Fitting a helical minibinder to the sheet face of ApaG

An exposed sheet poses an awkward chemical problem, because a binder must accommodate greasy side chains, charged groups and bare backbone within a small area. This site on protein ApaG from Rhodospirillales has all three, spread over several strands, nearby loops and a short helical stretch. The binder is an 83-residue helical miniprotein.

Target sequence: MCDPNPAWRHCDQGRGPSFYRHVCQHHTIDDPLMSDDNTYVCVTRHIRVTVQPIYLADQSRPDGHHFVWAYRVCIANEGSSTVQLLQRTWHITNALGHTQHIHGDGVVGEQPVLEPGEEFNYTSGTPLDTPSGFMHGTYHMIETSSGEAFDITIPAFSLDSPHQNTKLH

Starting binder sequence: MKELNRLHFALMKAARNGDREEAIKLTGQMKELAKKMGEPKLAEASEKLRQAYKNGASEEEVDRRMDAVDDQIARAAARHGPP

A model of the two together, with the target as the first chain:
Amino acid sequence: MCDPNPAWRHCDQGRGPSFYRHVCQHHTIDDPLMSDDNTYVCVTRHIRVTVQPIYLADQSRPDGHHFVWAYRVCIANEGSSTVQLLQRTWHITNALGHTQHIHGDGVVGEQPVLEPGEEFNYTSGTPLDTPSGFMHGTYHMIETSSGEAFDITIPAFSLDSPHQNTKLH
Amino acid sequence: MKELNRLHFALMKAARNGDREEAIKLTGQMKELAKKMGEPKLAEASEKLRQAYKNGASEEEVDRRMDAVDDQIARAAARHGPP
């Protein structure tokens, strides 16, 4: 059946409104030294959002139900207009289906302005009380010349750890 | 974590641009910030990268040291930053 990681890979190119469509991919490489390993990508209105989650075993305490990830984010403006990130929304779901919602101004204290060809990179993190889960969300943007507000998709990505089990269901 | 992410992004730009003197400066600032944040492994990784730049180390060694800094920043982000 469907792999939970490629839910966003099933994008229908050329259908729906062109301004709000997005394309998502999950890229996995078996070389652990490659920076692109286990990356998730969505492109919305020519703005590429790339996320690479990283499980942090040394900060996790499985006996205490505390599992920690970092995630690296790149937001790249591949379009022809200057845009600015104003707000972010995250939905963080653990293995029990419990979802945390986060909404706030900017990312890491910044509201980056991205001219064509520019990118913004940041790293952040999140704990879960289960050994697996997933995150997805939205960056809320404006096009600076027109003042038009629009949303770009943060790809859904798995938060995986060595402590999650393959169920025999 | 705002200042650490700013230094990290600036360091990546300096590396891409081949700006060795800026990279030396930024790794020094990162080392001092890491000490203040209670991140001794990040401080150590920053100093090793700084020395690699100062000594004119090979691109391969600089890349290895940069990877170590990137790894420690991810670990610091998990301890200090919100989602």

Every structure and binding outcome here is computed, with no experiment behind it.

In the starting design, the first helix sets Lys2 against target Gly109, Asn5 against target Val108 and Tyr122, and Phe9 against target Phe120 and Asn121. The fourth helix lies by target Leu56, Asp58, Gln59, Arg72, Thr123 and Ser124, and the tail reaches target Arg88, Ile92 and Ile102. Each trial makes replacements in the current lead, meaning the best binder so far, and is judged against it.

Trial 1 combines N5M and R75N, and the predicted outcome is a loss of affinity. Binder Asn5 hydrogen bonds to the backbone of target Thr123, while binder Arg75 rests on target Leu56 and forms a salt bridge with Asp58. Methionine lacks the amide, and asparagine lacks arginine's reach and charge. Either loss could matter, but the variant cannot be placed reliably on the target. The starting design stays.

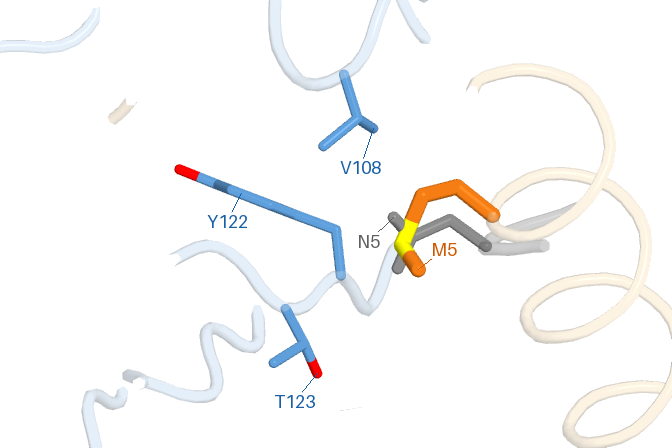
Binder replacement N5M beside target Val108, Tyr122 and Thr123, with the old side chain gray, the new one orange and target residues blue. Only one of the repeated predictions is pictured each time, with dashes for its possible hydrogen bonds; the text follows the consensus of the predictions, so the two can differ.

Trial 2 makes N5H alone, and the computed result is weaker binding. Histidine can form hydrogen bonds too, yet no dependable bound arrangement emerges. Its ring may be unable to fit against target Val108 and Tyr122 while reaching the backbone as the smaller amide does. Binder Asn5 is retained.

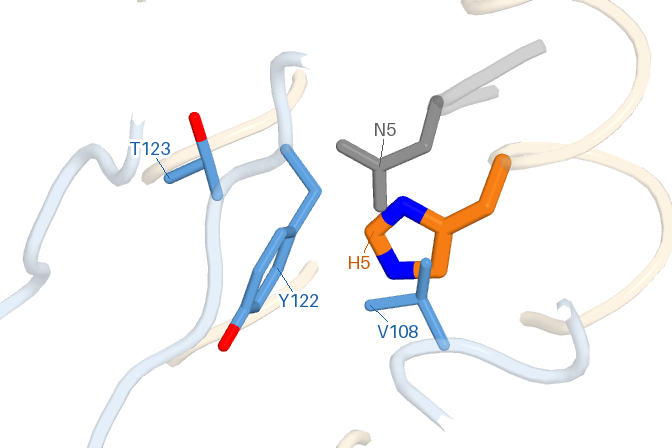
N5H with target Val108, Tyr122 and Thr123.

If A74G, R75K and A77L go ahead in trial 3, the current lead is expected to remain by far the better binder. All three lie in the fourth helix, and the variant's docking is uncertain. Glycine may loosen the helix, lysine may pair differently with target Asp58, and leucine may crowd target Thr123 and Ser124, where binder Ala77 fits just a methyl group. The damage cannot be divided among them.

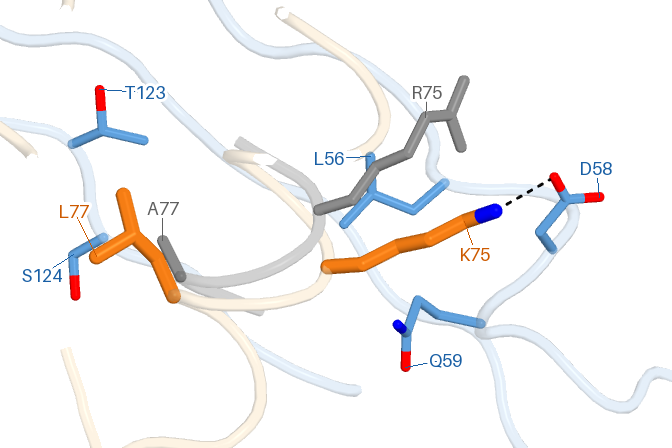
R75K and A77L with target Leu56, Asp58, Gln59, Thr123 and Ser124.

In trial 4, the variant carrying A77G and R79E is predicted to engage the target less strongly than the current lead. Glycine removes the methyl that meets target Thr123 and Ser124. Glutamate replaces an arginine lying against target Gln59, and might be repelled by neighbouring Asp58. Without a trustworthy complex, both explanations are tentative. Neither replacement is kept.

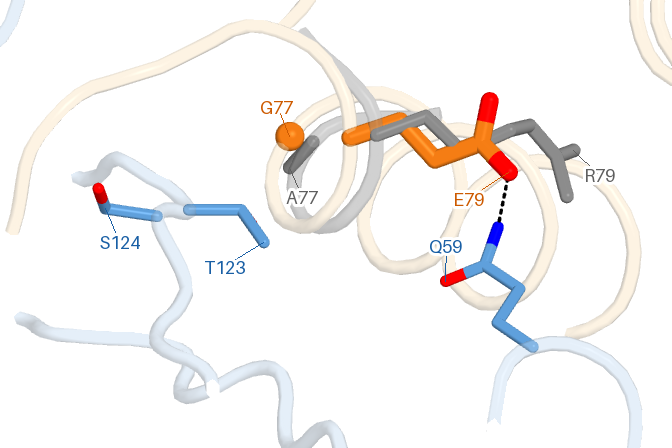
A77G and R79E with target Gln59, Thr123 and Ser124.

Trial 5 is A76S, and the way I read the prediction, it is a non-event for binding. Binder Ala76, on the fourth helix, only grazes target Gln59, and serine makes no lasting contact. The added hydroxyl apparently has no partner on the target, and the current lead stands.

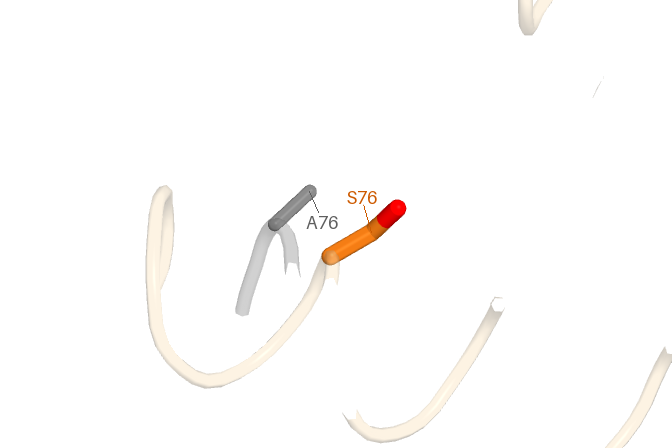
A76S, with no target residue near enough to draw.

In silico, A74D in trial 6 should raise affinity greatly. Binder Ala74 merely brushes target Leu56, Ala70, Arg72 and Thr123. Aspartate settles against target Ala70 and forms a salt bridge with Arg72. Elsewhere on the fourth helix, binder Asp71 now pairs with that same arginine, and binder Arg75 gains packing against target Gln59. A short acid seems to supply both the reach and the charge this spot needs, perhaps seating the whole helix better. This becomes the current lead.

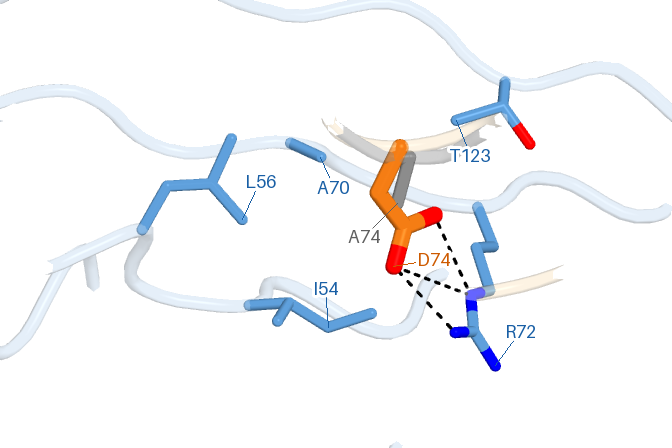
A74D with target Ile54, Leu56, Ala70, Arg72 and Thr123.

For F9L with A77K in trial 7, the predicted outcome is a large loss of affinity. In the current lead, binder Phe9 spreads over target Glu119, Phe120 and Asn121, a stretch that leucine may cover less well. Lysine brings a long, charged chain to the close contact between binder Ala77 and the target strand. Crowding is plausible, though no clear binding mode is available to show it. Both are dropped.

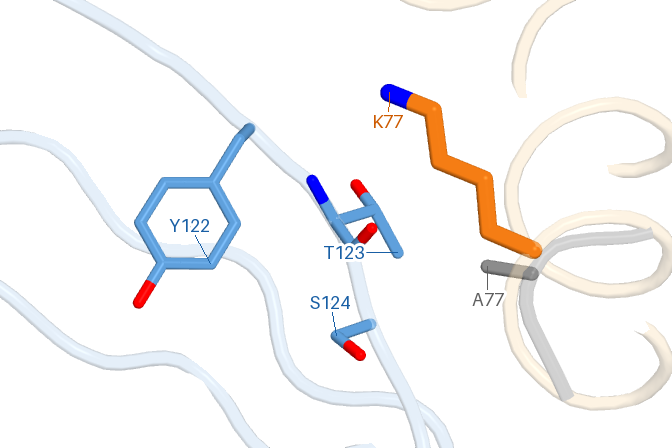
A77K with target Tyr122, Thr123 and Ser124.

Trial 8 pairs M12I with R75H, and computed binding is essentially unaltered. Binder position 12, in the first helix, trades contact with target Asn121 for Leu33. Binder His75 still lies against target Leu56 and Gln59 but has no salt bridge to Asp58. Binder Asp71 also loses its bridge to target Arg72, while binder Asn5 gains a hydrogen bond to the backbone of target Asn121. Gains and losses may cancel, and the current lead is unchanged.

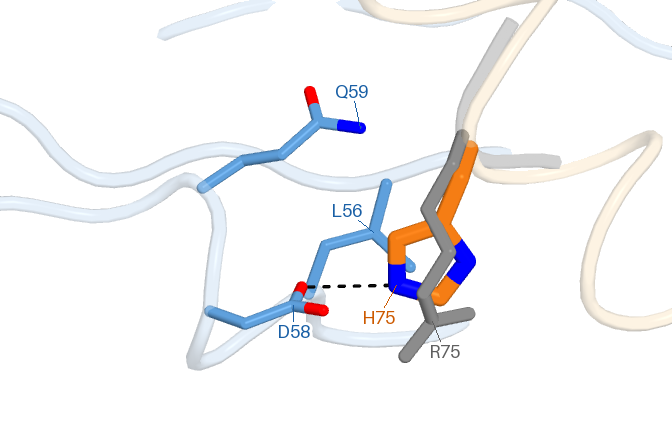
R75H with target Leu56, Asp58 and Gln59.

If K2F, A77L and R79Y are made, as in trial 9, the current lead is predicted to stay far ahead. Binder Lys2 hydrogen bonds to the backbone of target Gly109 and lies against Glu110, a polar setting that probably suits phenylalanine poorly. Leucine again enlarges binder position 77, and tyrosine puts a rigid ring near target Gln59. The variant finds no convincing placement, so the culprit is unresolved.

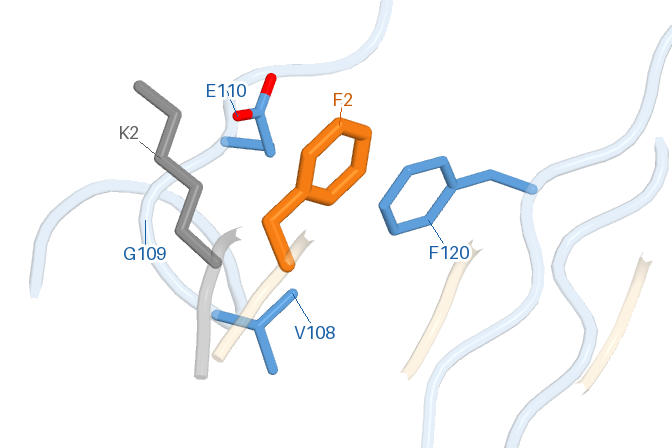
K2F with target Val108, Gly109, Glu110 and Phe120.

The trial 10 variant, with K36E, D70E and P82G, is modelled to engage the target more strongly than the current lead. Binder position 36, in the second helix, has no stable target contact before or after. Either acid at binder position 70 only skims target Arg72, and Gly82 in the tail keeps the backbone hydrogen bond that proline makes to target Ser124. The contacts do not explain the gain, although overall charge or tail flexibility might. All three carry forward.

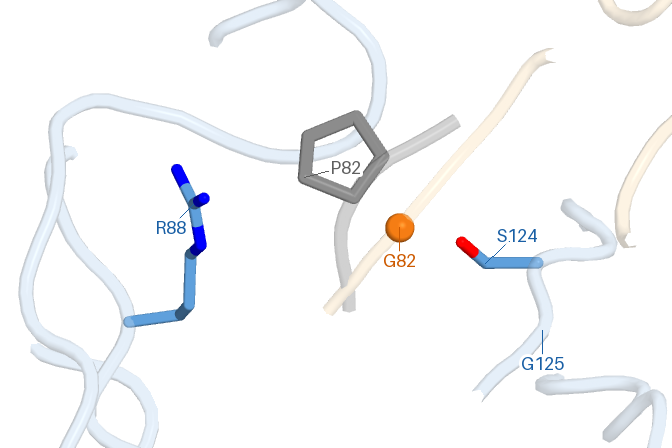
P82G with target Arg88, Ser124 and Gly125.

Trial 11 brings F9N, I73S and R75L, which I read as a predicted loss for binding. Binder Asn9 hydrogen bonds to the backbone of target Asn121 but gives up contact with Glu119 and Phe120. Binder Ser73 loses isoleucine's faint touch on target Thr123, and Leu75 keeps its packing but cannot pair with target Asp58. The binder also shifts, so its Asp74 comes off target Ala70 and its Ala77 off Ser124. The new hydrogen bonds, including one from binder Asn5 to the target Asn121 backbone, apparently fail to compensate. The set is discarded.

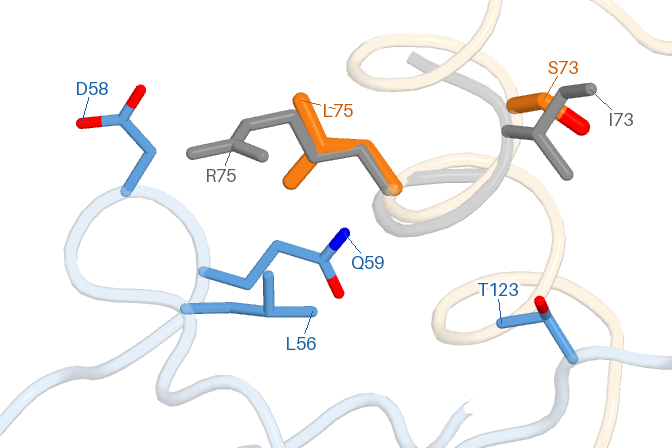
R75L and I73S with target Leu56, Asp58, Gln59 and Thr123.

In silico, F9M with A78V in trial 12 should raise affinity. Binder Ala78 hardly reaches the target, whereas valine nestles against target Leu56, Val68 and Ala70. Binder Met9 keeps target Phe120 and Asn121 but lets go of Glu119. Binder Asn5 gains a hydrogen bond to the backbone of target Asn121. At target Gln59, binder Arg79 swaps packing for a hydrogen bond, and binder Arg75 loses its backbone bond. Covering the hydrophobic patch is an attractive explanation, but neither replacement is tested alone. The pair joins the current lead.

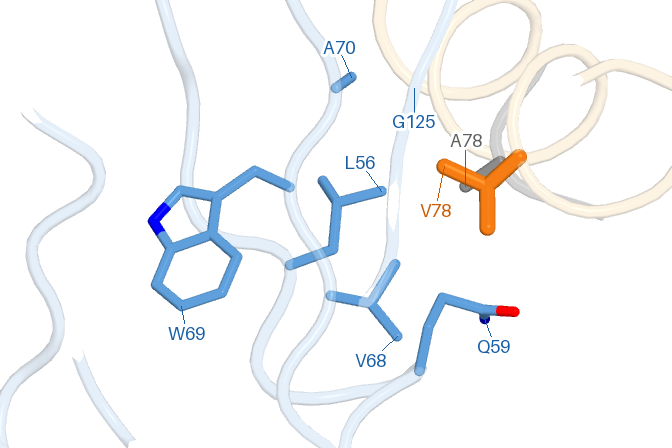
A78V with target Leu56, Gln59, Val68, Trp69, Ala70 and Gly125.

For R79K in trial 13, the prediction is no appreciable change in affinity. Binder Arg79 hydrogen bonds to target Gln59, which the shorter lysine scarcely reaches. That bond therefore seems to be worth little, as is common for polar contacts competing with water. Arginine stays.

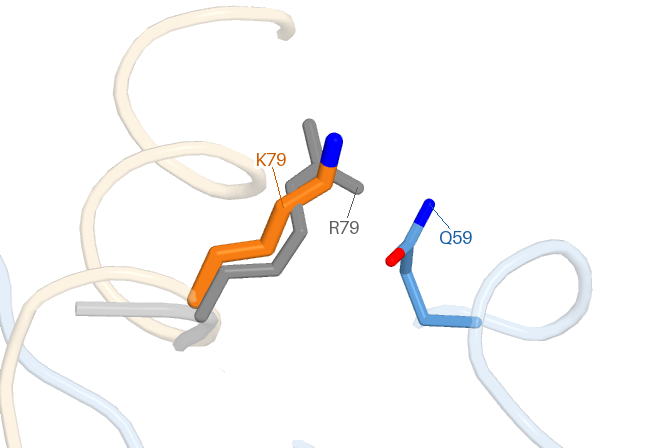
R79K with target Gln59.

Trial 14 introduces N5Q, M9L and G82P, and computed binding is much weaker. Binder Gln5 still meets target Val108 and Tyr122, but its hydrogen bond goes to the backbone of Thr123 instead of Asn121. Binder Leu9 and Pro82 keep their predecessors' contacts. Binder Arg79 loses its bond to target Gln59, and binder Pro83 leaves target Ile92. A longer amide, a branched side chain or a stiffer tail could each disturb the fit, but these modest changes do not fully explain so large a drop. None is kept.

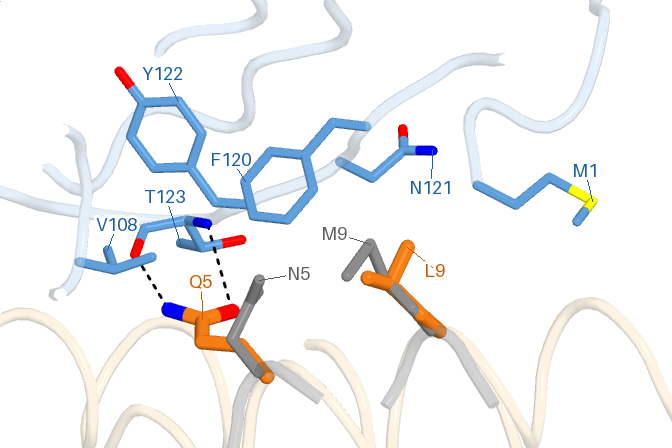
N5Q and M9L with target Met1, Val108, Phe120, Asn121, Tyr122 and Thr123.

If N5L, R6Q and D74F go ahead in trial 15, the current lead is expected to remain much the stronger binder. Leucine cannot reproduce the side-chain hydrogen bond of binder Asn5. Glutamine removes the charge that pairs binder Arg6, in the first helix, with target Glu110, and phenylalanine removes the charge that pairs binder Asp74 with target Arg72. Stripping polar anchors from both helices may be why no credible complex emerges.

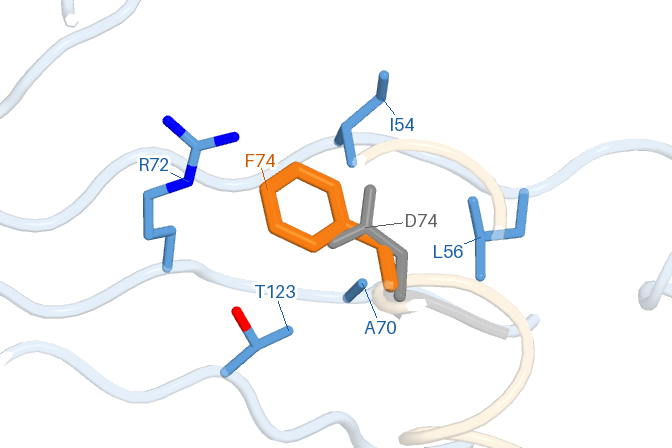
D74F, from the variant with N5L and R6Q, beside target Ile54, Leu56, Ala70, Arg72 and Thr123.

In trial 16, the variant with K2N, D74F and R79M is predicted to engage the target far less strongly than the current lead. Asparagine shortens and neutralizes the side chain next to target Glu110, methionine forgoes the hydrogen bond to target Gln59, and a bulky ring again replaces the acid facing target Arg72. The new contacts cannot be assigned with confidence. D74F is a natural suspect, though it never appears alone, and the variant is set aside.

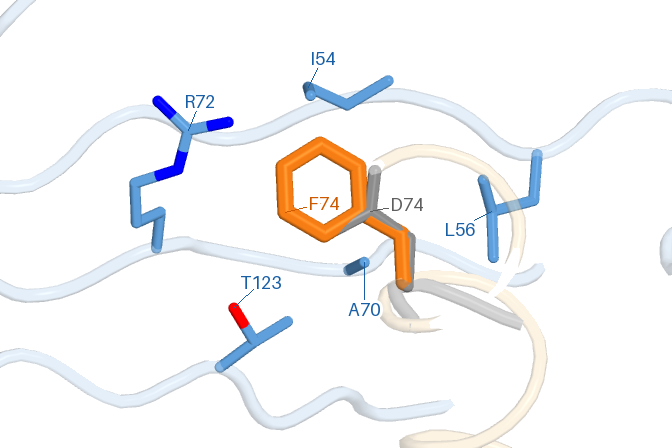
D74F, from the variant with K2N and R79M, beside target Ile54, Leu56, Ala70, Arg72 and Thr123.

The best design overall comes from trial 12 and carries F9M, K36E, D70E, A74D, A78V and P82G. Its interface is confidently modelled, and it is predicted to bind far better than the starting design.

Final binder sequence: MKELNRLHMALMKAARNGDREEAIKLTGQMKELAKEMGEPKLAEASEKLRQAYKNGASEEEVDRRMDAVEDQIDRAAVRHGGP

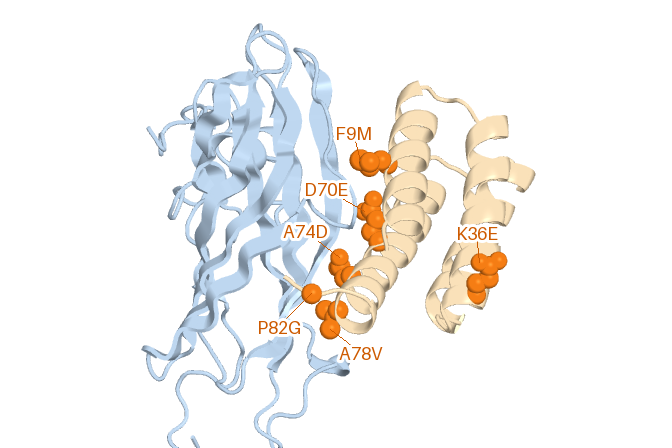
The whole final complex, with the target pale blue, the binder pale orange and side chains that differ from the start as orange spheres.

What the predictions favor most clearly is a short acid at binder position 74, joining binder Asp71 around target Arg72. Along the same helix, they favor alanine at 77 against target Thr123 and Ser124, and a compact hydrophobe at 78 against target Leu56, Val68 and Ala70, with the caveat that valine arrives together with Met9. Binder Arg75 supplies packing and a salt bridge to target Asp58, although histidine is tolerated alongside M12I. Binder position 79 accepts arginine or lysine.

On the binder's first helix, the predictions favor asparagine at 5 to meet the target's strand backbone, and methionine or phenylalanine at 9 over target Phe120 and Asn121. The best design also keeps basic residues at 2 and 6 beside target Glu110, and a Gly82-Pro83 tail that bonds to target Ser124 and Arg88 and rests on Ile92 and Ile102. The predictions argue against histidine at binder position 5 and, on evidence from combined replacements only, against other substitutes there, leucine or asparagine at 9, phenylalanine at 74, and either shrinking or enlarging Ala77.